Designing a nanobody against a DUF433 domain-containing protein

The surface this nanobody covers on its target, a DUF433 domain-containing protein, is largely helical, with hydrophobic side chains lying among charged ones. All structures and binding effects here are computed, and none has been measured.

Target sequence: MKTAPRVISNPAILGGKLVVKGTRISVEFILELMTSGMTVSEIIKEYPQLTAADIKAAFNQDIATAIT

Starting nanobody: QVQLQESGGGLVQAGGSLRLSCTYSGQGYLQIFAGWFRQAPGKERETVATISLVFGDTQYADAVKGRFTISRDNAKDTVYLEMNSLKPEDTAVYYCASVSRRRGGPPTLNWGQGTQVTVSS

Backbone model:
Amino acid sequence: MKTAPRVISNPAILGGKLVVKGTRISVEFILELMTSGMTVSEIIKEYPQLTAADIKAAFNQDIATAIT
Amino acid sequence: QVQLQESGGGLVQAGGSLRLSCTYSGQGYLQIFAGWFRQAPGKERETVATISLVFGDTQYADAVKGRFTISRDNAKDTVYLEMNSLKPEDTAVYYCASVSRRRGGPPTLNWGQGTQVTVSS
């Protein structure tokens, strides 16, 4: 059984920016929070709709972007 | 900008071991991901091992599984490649690379200059 994607793009959500599925929270926003110094647990506390797996998926997307 | 410095390469006999180190620097950058890559003469550069610097997840090329171990020491801003049971086909220039991000900027891929590993039979 294959895992559904955690990060999606929908033109109706934030102009098609990559977001965590089921939220309006973009990959870009998550990464900016981390870069500004927030930990994974602090982010989840502030945005409880996110899981650690969602934040990992955002990082994986960022890695893939940098490599291509 | 982010700078990477590799060390630990050299000449070793088949069956031997080496430990490569890669130290990264760059004030204000979050280091997300690192990896070791290699390029043998006449071949394309290939992935050897990768590690998430945030989550610790590792991945290895099939050719090195069980022989090589990638690890990190975030306190020292260093990534290691422990190479055991070396074979002549492991001979290559080994490169460290990282993906990093600073506030307000895109992710960037940065490469070291490479370190030669030569495994003699």
């Amino acid at each position: 059984m294959k895992t559904a994607p955690r990060v999606i793009s929908n033109p109706a959500i934030l102009g098609g920016k990559l977001v965590v599925k089921g939220t309006r929270i973009s990959v870009e926003f998550i990464l900016e929070l981390m870069t500004s110094g927030m930990t994974v647990s602090e982010i989840i506390k502030e945005y409880p709709q996110l899981t650690a797996a969602d934040i990992k998926a955002a990082f994986n997307q960022d890695i893939a972007t940098a490599i291509t | 900008q982010v700078q990477l410095q590799e060390s630990g390469g050299g000449l070793v006999q088949a069956g031997g071991s080496l430990r490569l180190s890669c130290t990264y620097s760059g004030q204000g950058y979050l280091q997300i991901f690192a990896g070791w890559f290699r390029q043998a003469p006449g071949k394309e550069r290939e992935t050897v091992a990768t590690i998430s610097l945030v989550f610790g997840d590792t991945q290895y090329a099939d050719a090195v599984k069980g022989r090589f171990t990638i690890s990190r020491d975030n306190a020292k801003d260093t990534v290691y490649l422990e190479m055991n049971s070396l074979k002549p086909e492991d001979t290559a220039v080994y490169y460290c690379a990282s993906v990093s991000r600073r506030r307000g900027g895109p992710p960037t891929l940065n490469w070291g200059q490479g370190t030669q590993v030569t495994v003699s039979s």

Numbering runs sequentially along each chain, not by an antibody scheme. Mutations are always in the nanobody, and each set is made on the working design, the best so far. At the start, the CDR1 and CDR2 loops gather around target F59, while CDR3 reaches from target E32 to A66.

In CDR1, L30 rests against target M34 and F59. How does L30F fare against the starting design?

Result: It is predicted to fare about equally and is not kept. The ring lies against target L31, E32 and T35 instead. Binder V54 picks up target M34, while binder G104 loses its backbone hydrogen bond to target E32. The gains and losses may simply cancel.

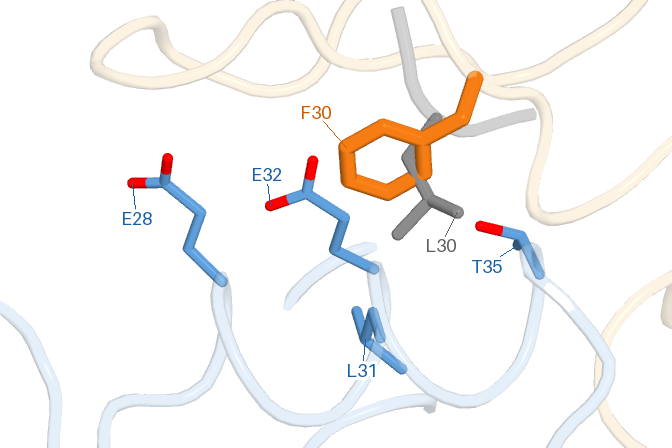
L30F near target E28, L31, E32 and T35, with the old binder laid onto the new pose; the old side chain is gray, the new one orange and the target's residues blue. Dashes in these pictures mark polar contacts in a single prediction; only those that persist from model to model count as bonds in the text.

In CDR3, R102 grazes target T35, R103 grazes target E32, T35 and S36, and L109 lightly meets target A66 and I67. What is the effect of R102S, R103H and L109H?

Result: The design probably underperforms the working design, and no reliable pose emerges. Removing positive charge near an acidic patch may matter, although the light original contacts explain little.

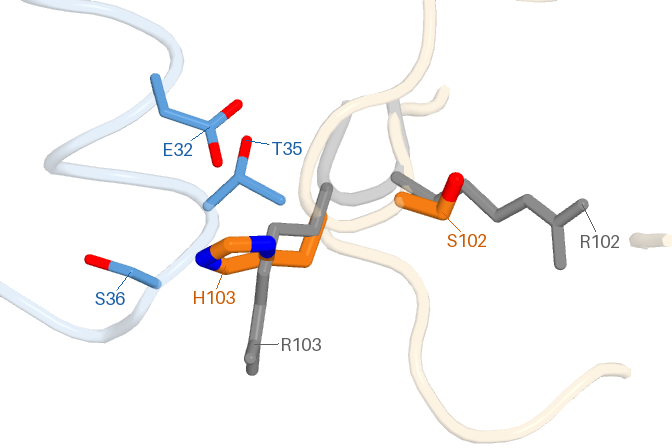
R103H and R102S near target E32, T35 and S36.

Binder P107, in CDR3, sits against target D62, T65 and A66. Would one expect weaker binding from P107Y together with L30R, at the contact with target M34 and F59, and L109G, at the edge by target A66 and I67?

Result: Yes, weaker binding is expected, and the model cannot place the nanobody with confidence. A charge on a hydrophobic patch or a loop loosened by losing proline could be responsible.

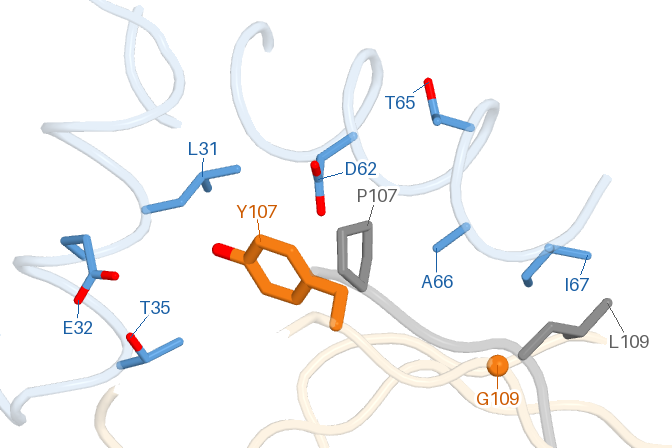
P107Y and L109G with target D62, T65, A66 and I67 among the residues drawn.

In CDR1, I32 lies on target F59 and I63. How does I32S fare when joined by R103Y, near target E32, and P107L, at the contact with target D62, T65 and A66?

Result: It is predicted to fare worse, with no dependable pose. Serine may be too short to cover the hydrophobic pair, but the CDR3 mutations could equally be at fault.

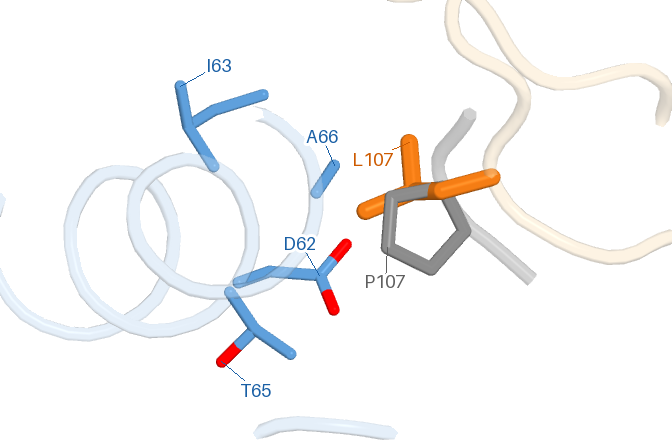
P107L near target D62, I63, T65 and A66.

In CDR2, V54 touches target F59, and F55 nestles among target V40, I55, K56 and F59. In CDR3, T108 only brushes target A66. What do V54I, F55E and T108V do?

Result: The design probably falls short of the working design, and its pose is uncertain. Glutamate is the natural suspect, since burying a carboxylate in a mostly hydrophobic pocket is costly, even with a lysine nearby.

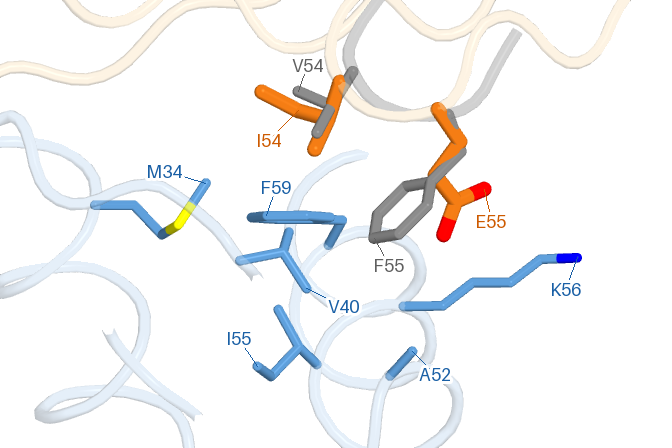
F55E and V54I near target V40, I55, K56 and F59.

Binder S52, in CDR2, makes no lasting contact with the target. Would one expect S52T to weaken binding?

Result: No, better binding is expected, and this becomes the working design. Threonine lightly touches target N60 and I63, and binder V54 gains target M34. The added methyl group may fill a little space or steady the loop while preserving the hydroxyl.

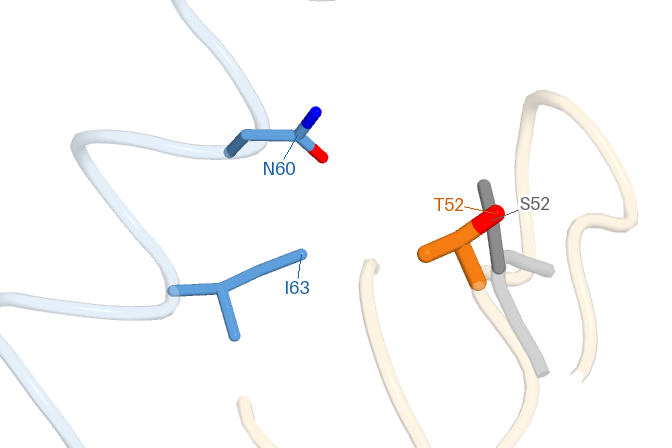
S52T near target N60 and I63.

Binder L30 now touches target M34, T35 and F59, F55 occupies the pocket by target V40 and I55, and T108 skims target A66. How does the combination of L30I, F55L and T108S fare?

Result: It is predicted to fare far worse, without a trustworthy pose. The mutations look conservative, but leucine lacks the broad face of a ring and isoleucine branches closer to the backbone than leucine. Hydrophobicity alone is probably not enough here.

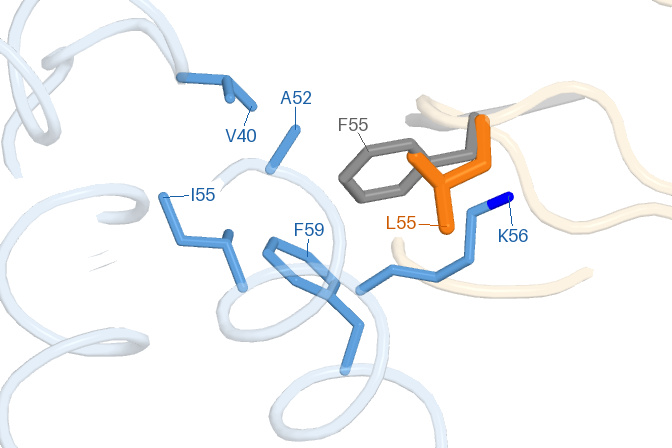
F55L near target V40, I55, K56 and F59, with the variant laid onto the earlier design's pose.

In CDR3, R101 lies on target L31 and forms a salt bridge with target D62, and the G104 backbone hydrogen-bonds to target E32. What is the effect of R101P and G104S, along with F55Y in the pocket?

Result: The design probably underperforms by a wide margin. Tyrosine keeps target K56 and F59 but loses V40 and I55, perhaps because its hydroxyl suits the pocket poorly. Proline retains target L31 without the salt bridge, and serine merely grazes target E28. Binder V54 also loses target M34, and a new contact between binder L109 and target I67 evidently does not compensate.

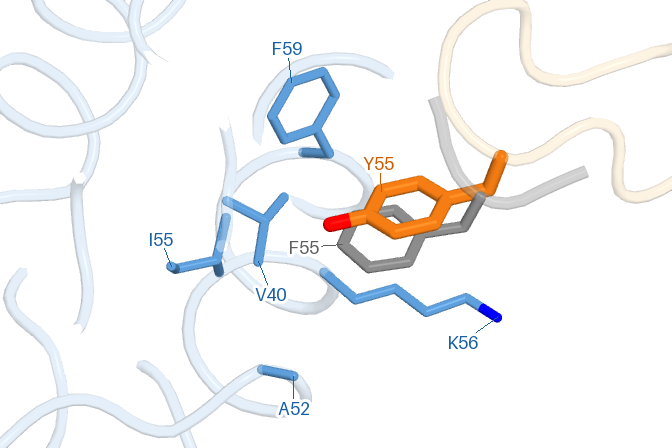
F55Y near target V40, A52, I55, K56 and F59.

Binder I32 now contacts target F59, D62 and I63, with L30 on target M34, T35 and F59 and G104 bonded to target E32. Would one expect L30F, I32Q and G104H to bind less well?

Result: No, far better binding is expected, and all three are carried forward. Glutamine still lies on target F59 and I63 and adds a hydrogen bond to D62. F30 covers target M34 and T35, while H104 barely reaches target E32. Binder T52 and V99 gain packing on target F59 and I63 respectively, though binder F55 loses target I55. Glutamine plausibly suits this border between hydrophobic and acidic surface. L30F alone was about neutral earlier, but the credit here cannot be divided.

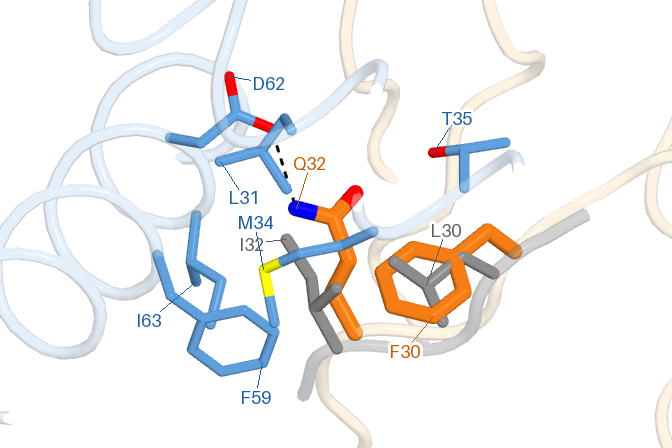
I32Q and L30F near target M34, T35, F59, D62 and I63.

Neither T58 in CDR2 nor G105 in CDR3 steadily touches the target, and T108 only skims target A66. How do T58I, G105R and T108V fare?

Result: The design is predicted to fare better and becomes the working design. I58 and R105 make no steady contact either, and V108 remains marginal. Binder F55 regains target I55 and H104 makes a backbone hydrogen bond to target E32, while binder T52 and R103 lose packing on target F59 and E32 respectively. The mutated residues' contacts do not explain the gain, which may come from loop shape or added positive charge.

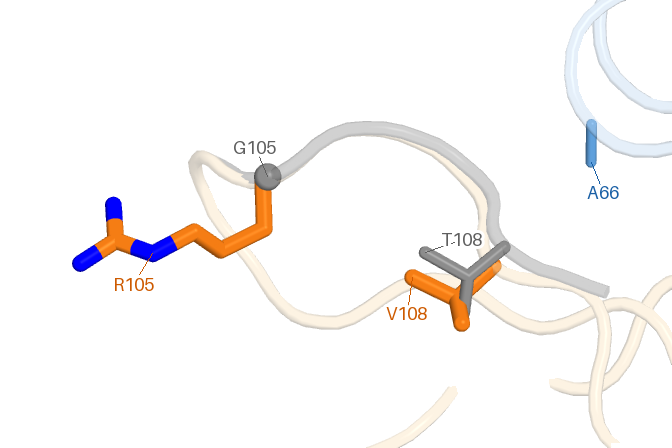
T108V and G105R with target A66.

In CDR1, F33 rests on target I63 and I67. Binder R101 lies along target L31 and pairs with D62, and L109 grazes target A66 and I67. What do F33M, R101K and L109I do?

Result: The design probably underperforms the working design. Methionine keeps both isoleucine contacts, I109 grazes only target A66, and binder T52 regains target F59. Lysine stays on target L31 but pairs with E32 instead of D62, suggesting that positive charge alone does not reproduce arginine's reach and geometry.

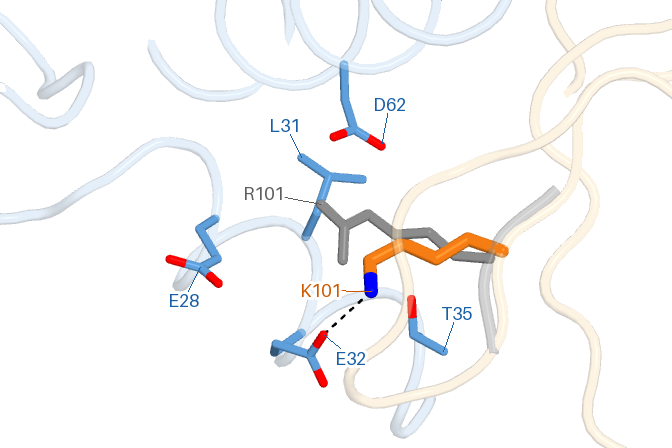
R101K near target L31, E32, T35 and D62.

Binder F30 now covers target M34, T35 and F59, R101 pairs with target D62, and R103 forms a salt bridge with target E32 while lying on T35. Would one expect F30Y, R101S and R103L to weaken binding?

Result: Yes, much weaker binding is expected, and no convincing pose is found. Neither serine nor leucine can form a salt bridge, which probably leaves the target's acidic residues poorly partnered. The effect of the tyrosine cannot be separated out.

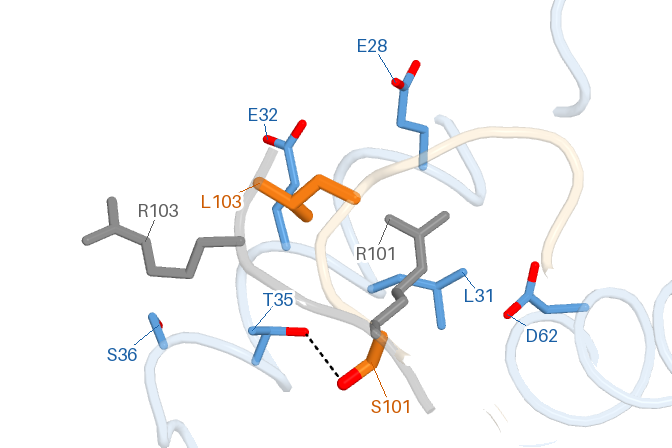
R101S and R103L near target L31, E32, T35 and D62.

Binder H104 now lies against target E32 and hydrogen-bonds to it, beside the salt bridges from R103 to target E32 and R101 to target D62. How do R101P, R103Y and H104S fare?

Result: The design is predicted to fare far worse, and its placement is unresolved. The mutations remove much of the polar network in CDR3, and proline may also distort the loop.

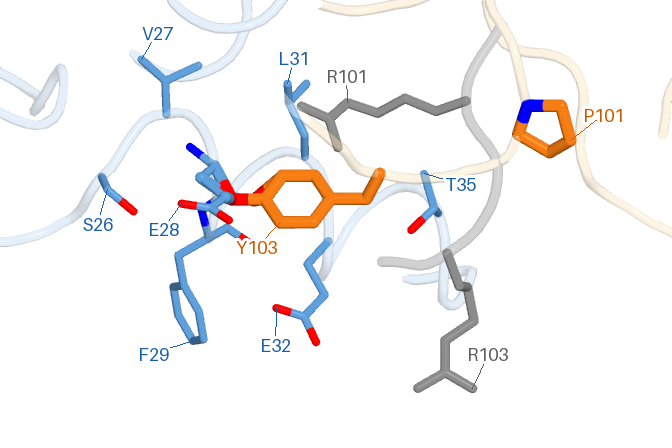
R101P and R103Y near target E28, L31, E32 and T35.

Binder F55 sits among target V40, I55, K56 and F59. What is the effect of F55W alone?

Result: It probably matches the working design and is not kept. Tryptophan preserves those contacts and reaches target M34, which binder V54 loses. The pocket seems to accept a larger ring, but one contact is merely traded for another.

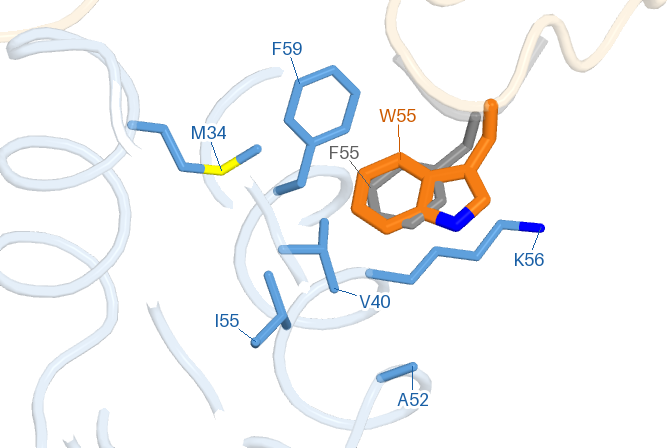
F55W near target M34, V40, I55, K56 and F59.

In CDR2, D57 forms a salt bridge with target K56. Would one expect weaker binding from D57F with F30W, on target M34, T35 and F59, and R103K, at the bridge to target E32?

Result: Yes, weaker binding is expected. W30 adds target L31 and binder T52 gains target F59, but F57 finds no stable partner and K103 only brushes target E32, T35 and S36. The lost salt bridges probably outweigh the extra packing.

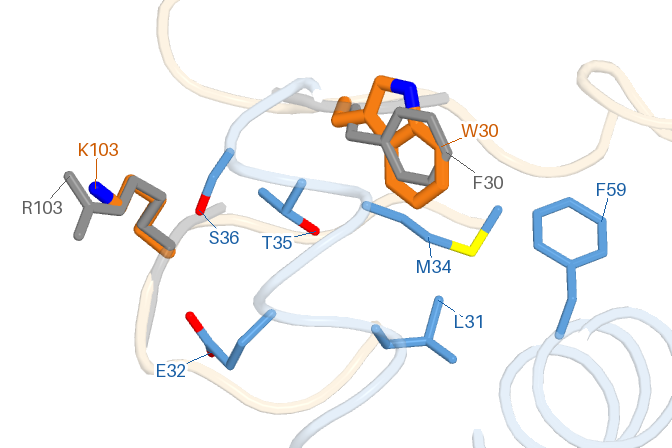
F30W and R103K near target L31, E32, M34, T35 and F59.

Binder R101 runs along target L31 to pair with D62. How does R101I fare on its own?

Result: It is predicted to fare far worse. Isoleucine touches target L31 and T35 but cannot pair with D62. Although binder Q32 gains packing on target D62, binder V99 loses target I67 and H104 loses its backbone bond to target E32. This single mutation isolates the arginine's importance: it probably both partners the aspartate and positions the loop.

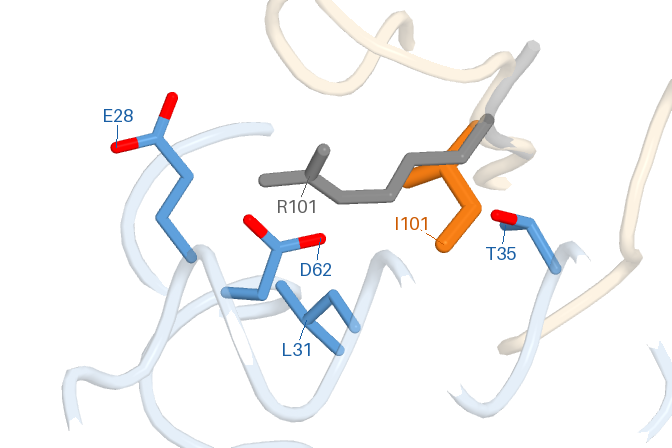
R101I near target E28, L31, T35 and D62.

Binder F33 spans target I63 and I67, D57 pairs with target K56, and L109 skims target A66 and I67. What do F33L, D57G and L109P do?

Result: The design probably falls behind the working design. Leucine reaches only target I63, glycine makes no steady contact, and proline just grazes target A66. Reduced hydrophobic cover and the missing salt bridge may both contribute.

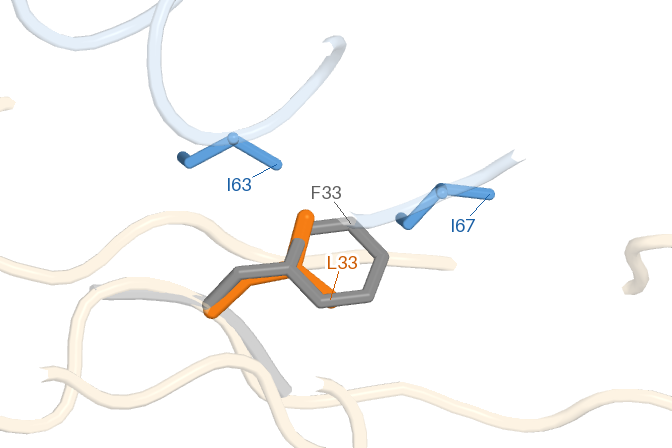
F33L near target I63 and I67.

Binder F30 covers target M34, T35 and F59, Q32 lies on target F59 and I63 and bonds to D62, and P107 sits on target D62, T65 and A66. Would one expect F30A, Q32F and P107N to bind less well?

Result: Yes, weaker binding is expected. Alanine hardly reaches target T35, and F32 takes over the vacated patch on target L31, M34, T35 and F59, giving up I63 and the bond to D62. N107 hydrogen-bonds to target D62 and keeps A66 but loses T65. Neighbouring contacts shift too, and the rearrangement seems not to replace what is lost.

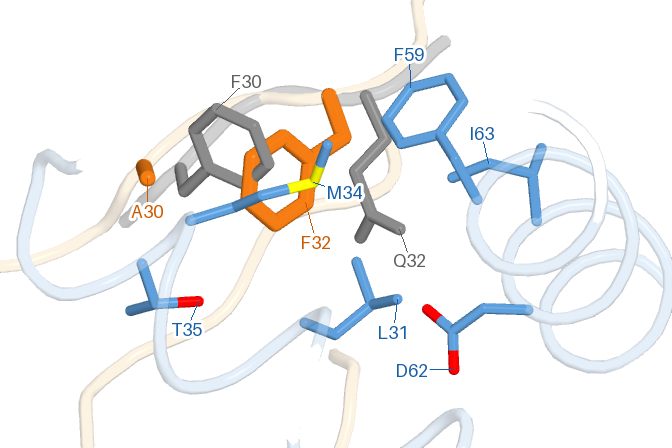
Q32F and F30A near target L31, M34, T35, F59, D62 and I63.

The best design overall carries L30F, I32Q, S52T, T58I, G104H, G105R and T108V. It is predicted to bind far better than the starting nanobody, with a confidently modelled interface.

Final nanobody: QVQLQESGGGLVQAGGSLRLSCTYSGQGYFQQFAGWFRQAPGKERETVATITLVFGDIQYADAVKGRFTISRDNAKDTVYLEMNSLKPEDTAVYYCASVSRRRHRPPVLNWGQGTQVTVSS

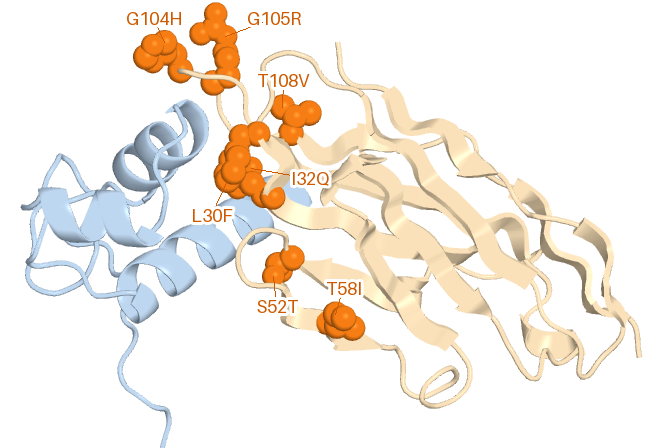
The whole final complex, with the target pale blue, the binder pale orange and the side chains that differ from the start as orange spheres.

The predictions favor a binder that covers this target's hydrophobic surface and partners the charges around it. Binder position 55 suits phenylalanine or tryptophan in the pocket formed by target V40, I55, K56 and F59. Binder F30 and V54 cover target M34 and F59, while binder F33, V99 and P107 cover the helix from target D62 to I67. The clearest preference is for arginine at binder position 101, facing target D62. The best design also has glutamine at 32 for that same aspartate, arginine at 103 and histidine at 104 for target E32, and aspartate at 57 for target K56. Threonine is favored over serine at binder position 52.

The predictions argue most directly against a hydrophobic replacement for binder R101. On the weaker evidence of combined mutations, they also discourage swapping the interface arginines for lysine, removing D57 or P107, shrinking F30 or F33, and putting glutamate, leucine or tyrosine at binder position 55.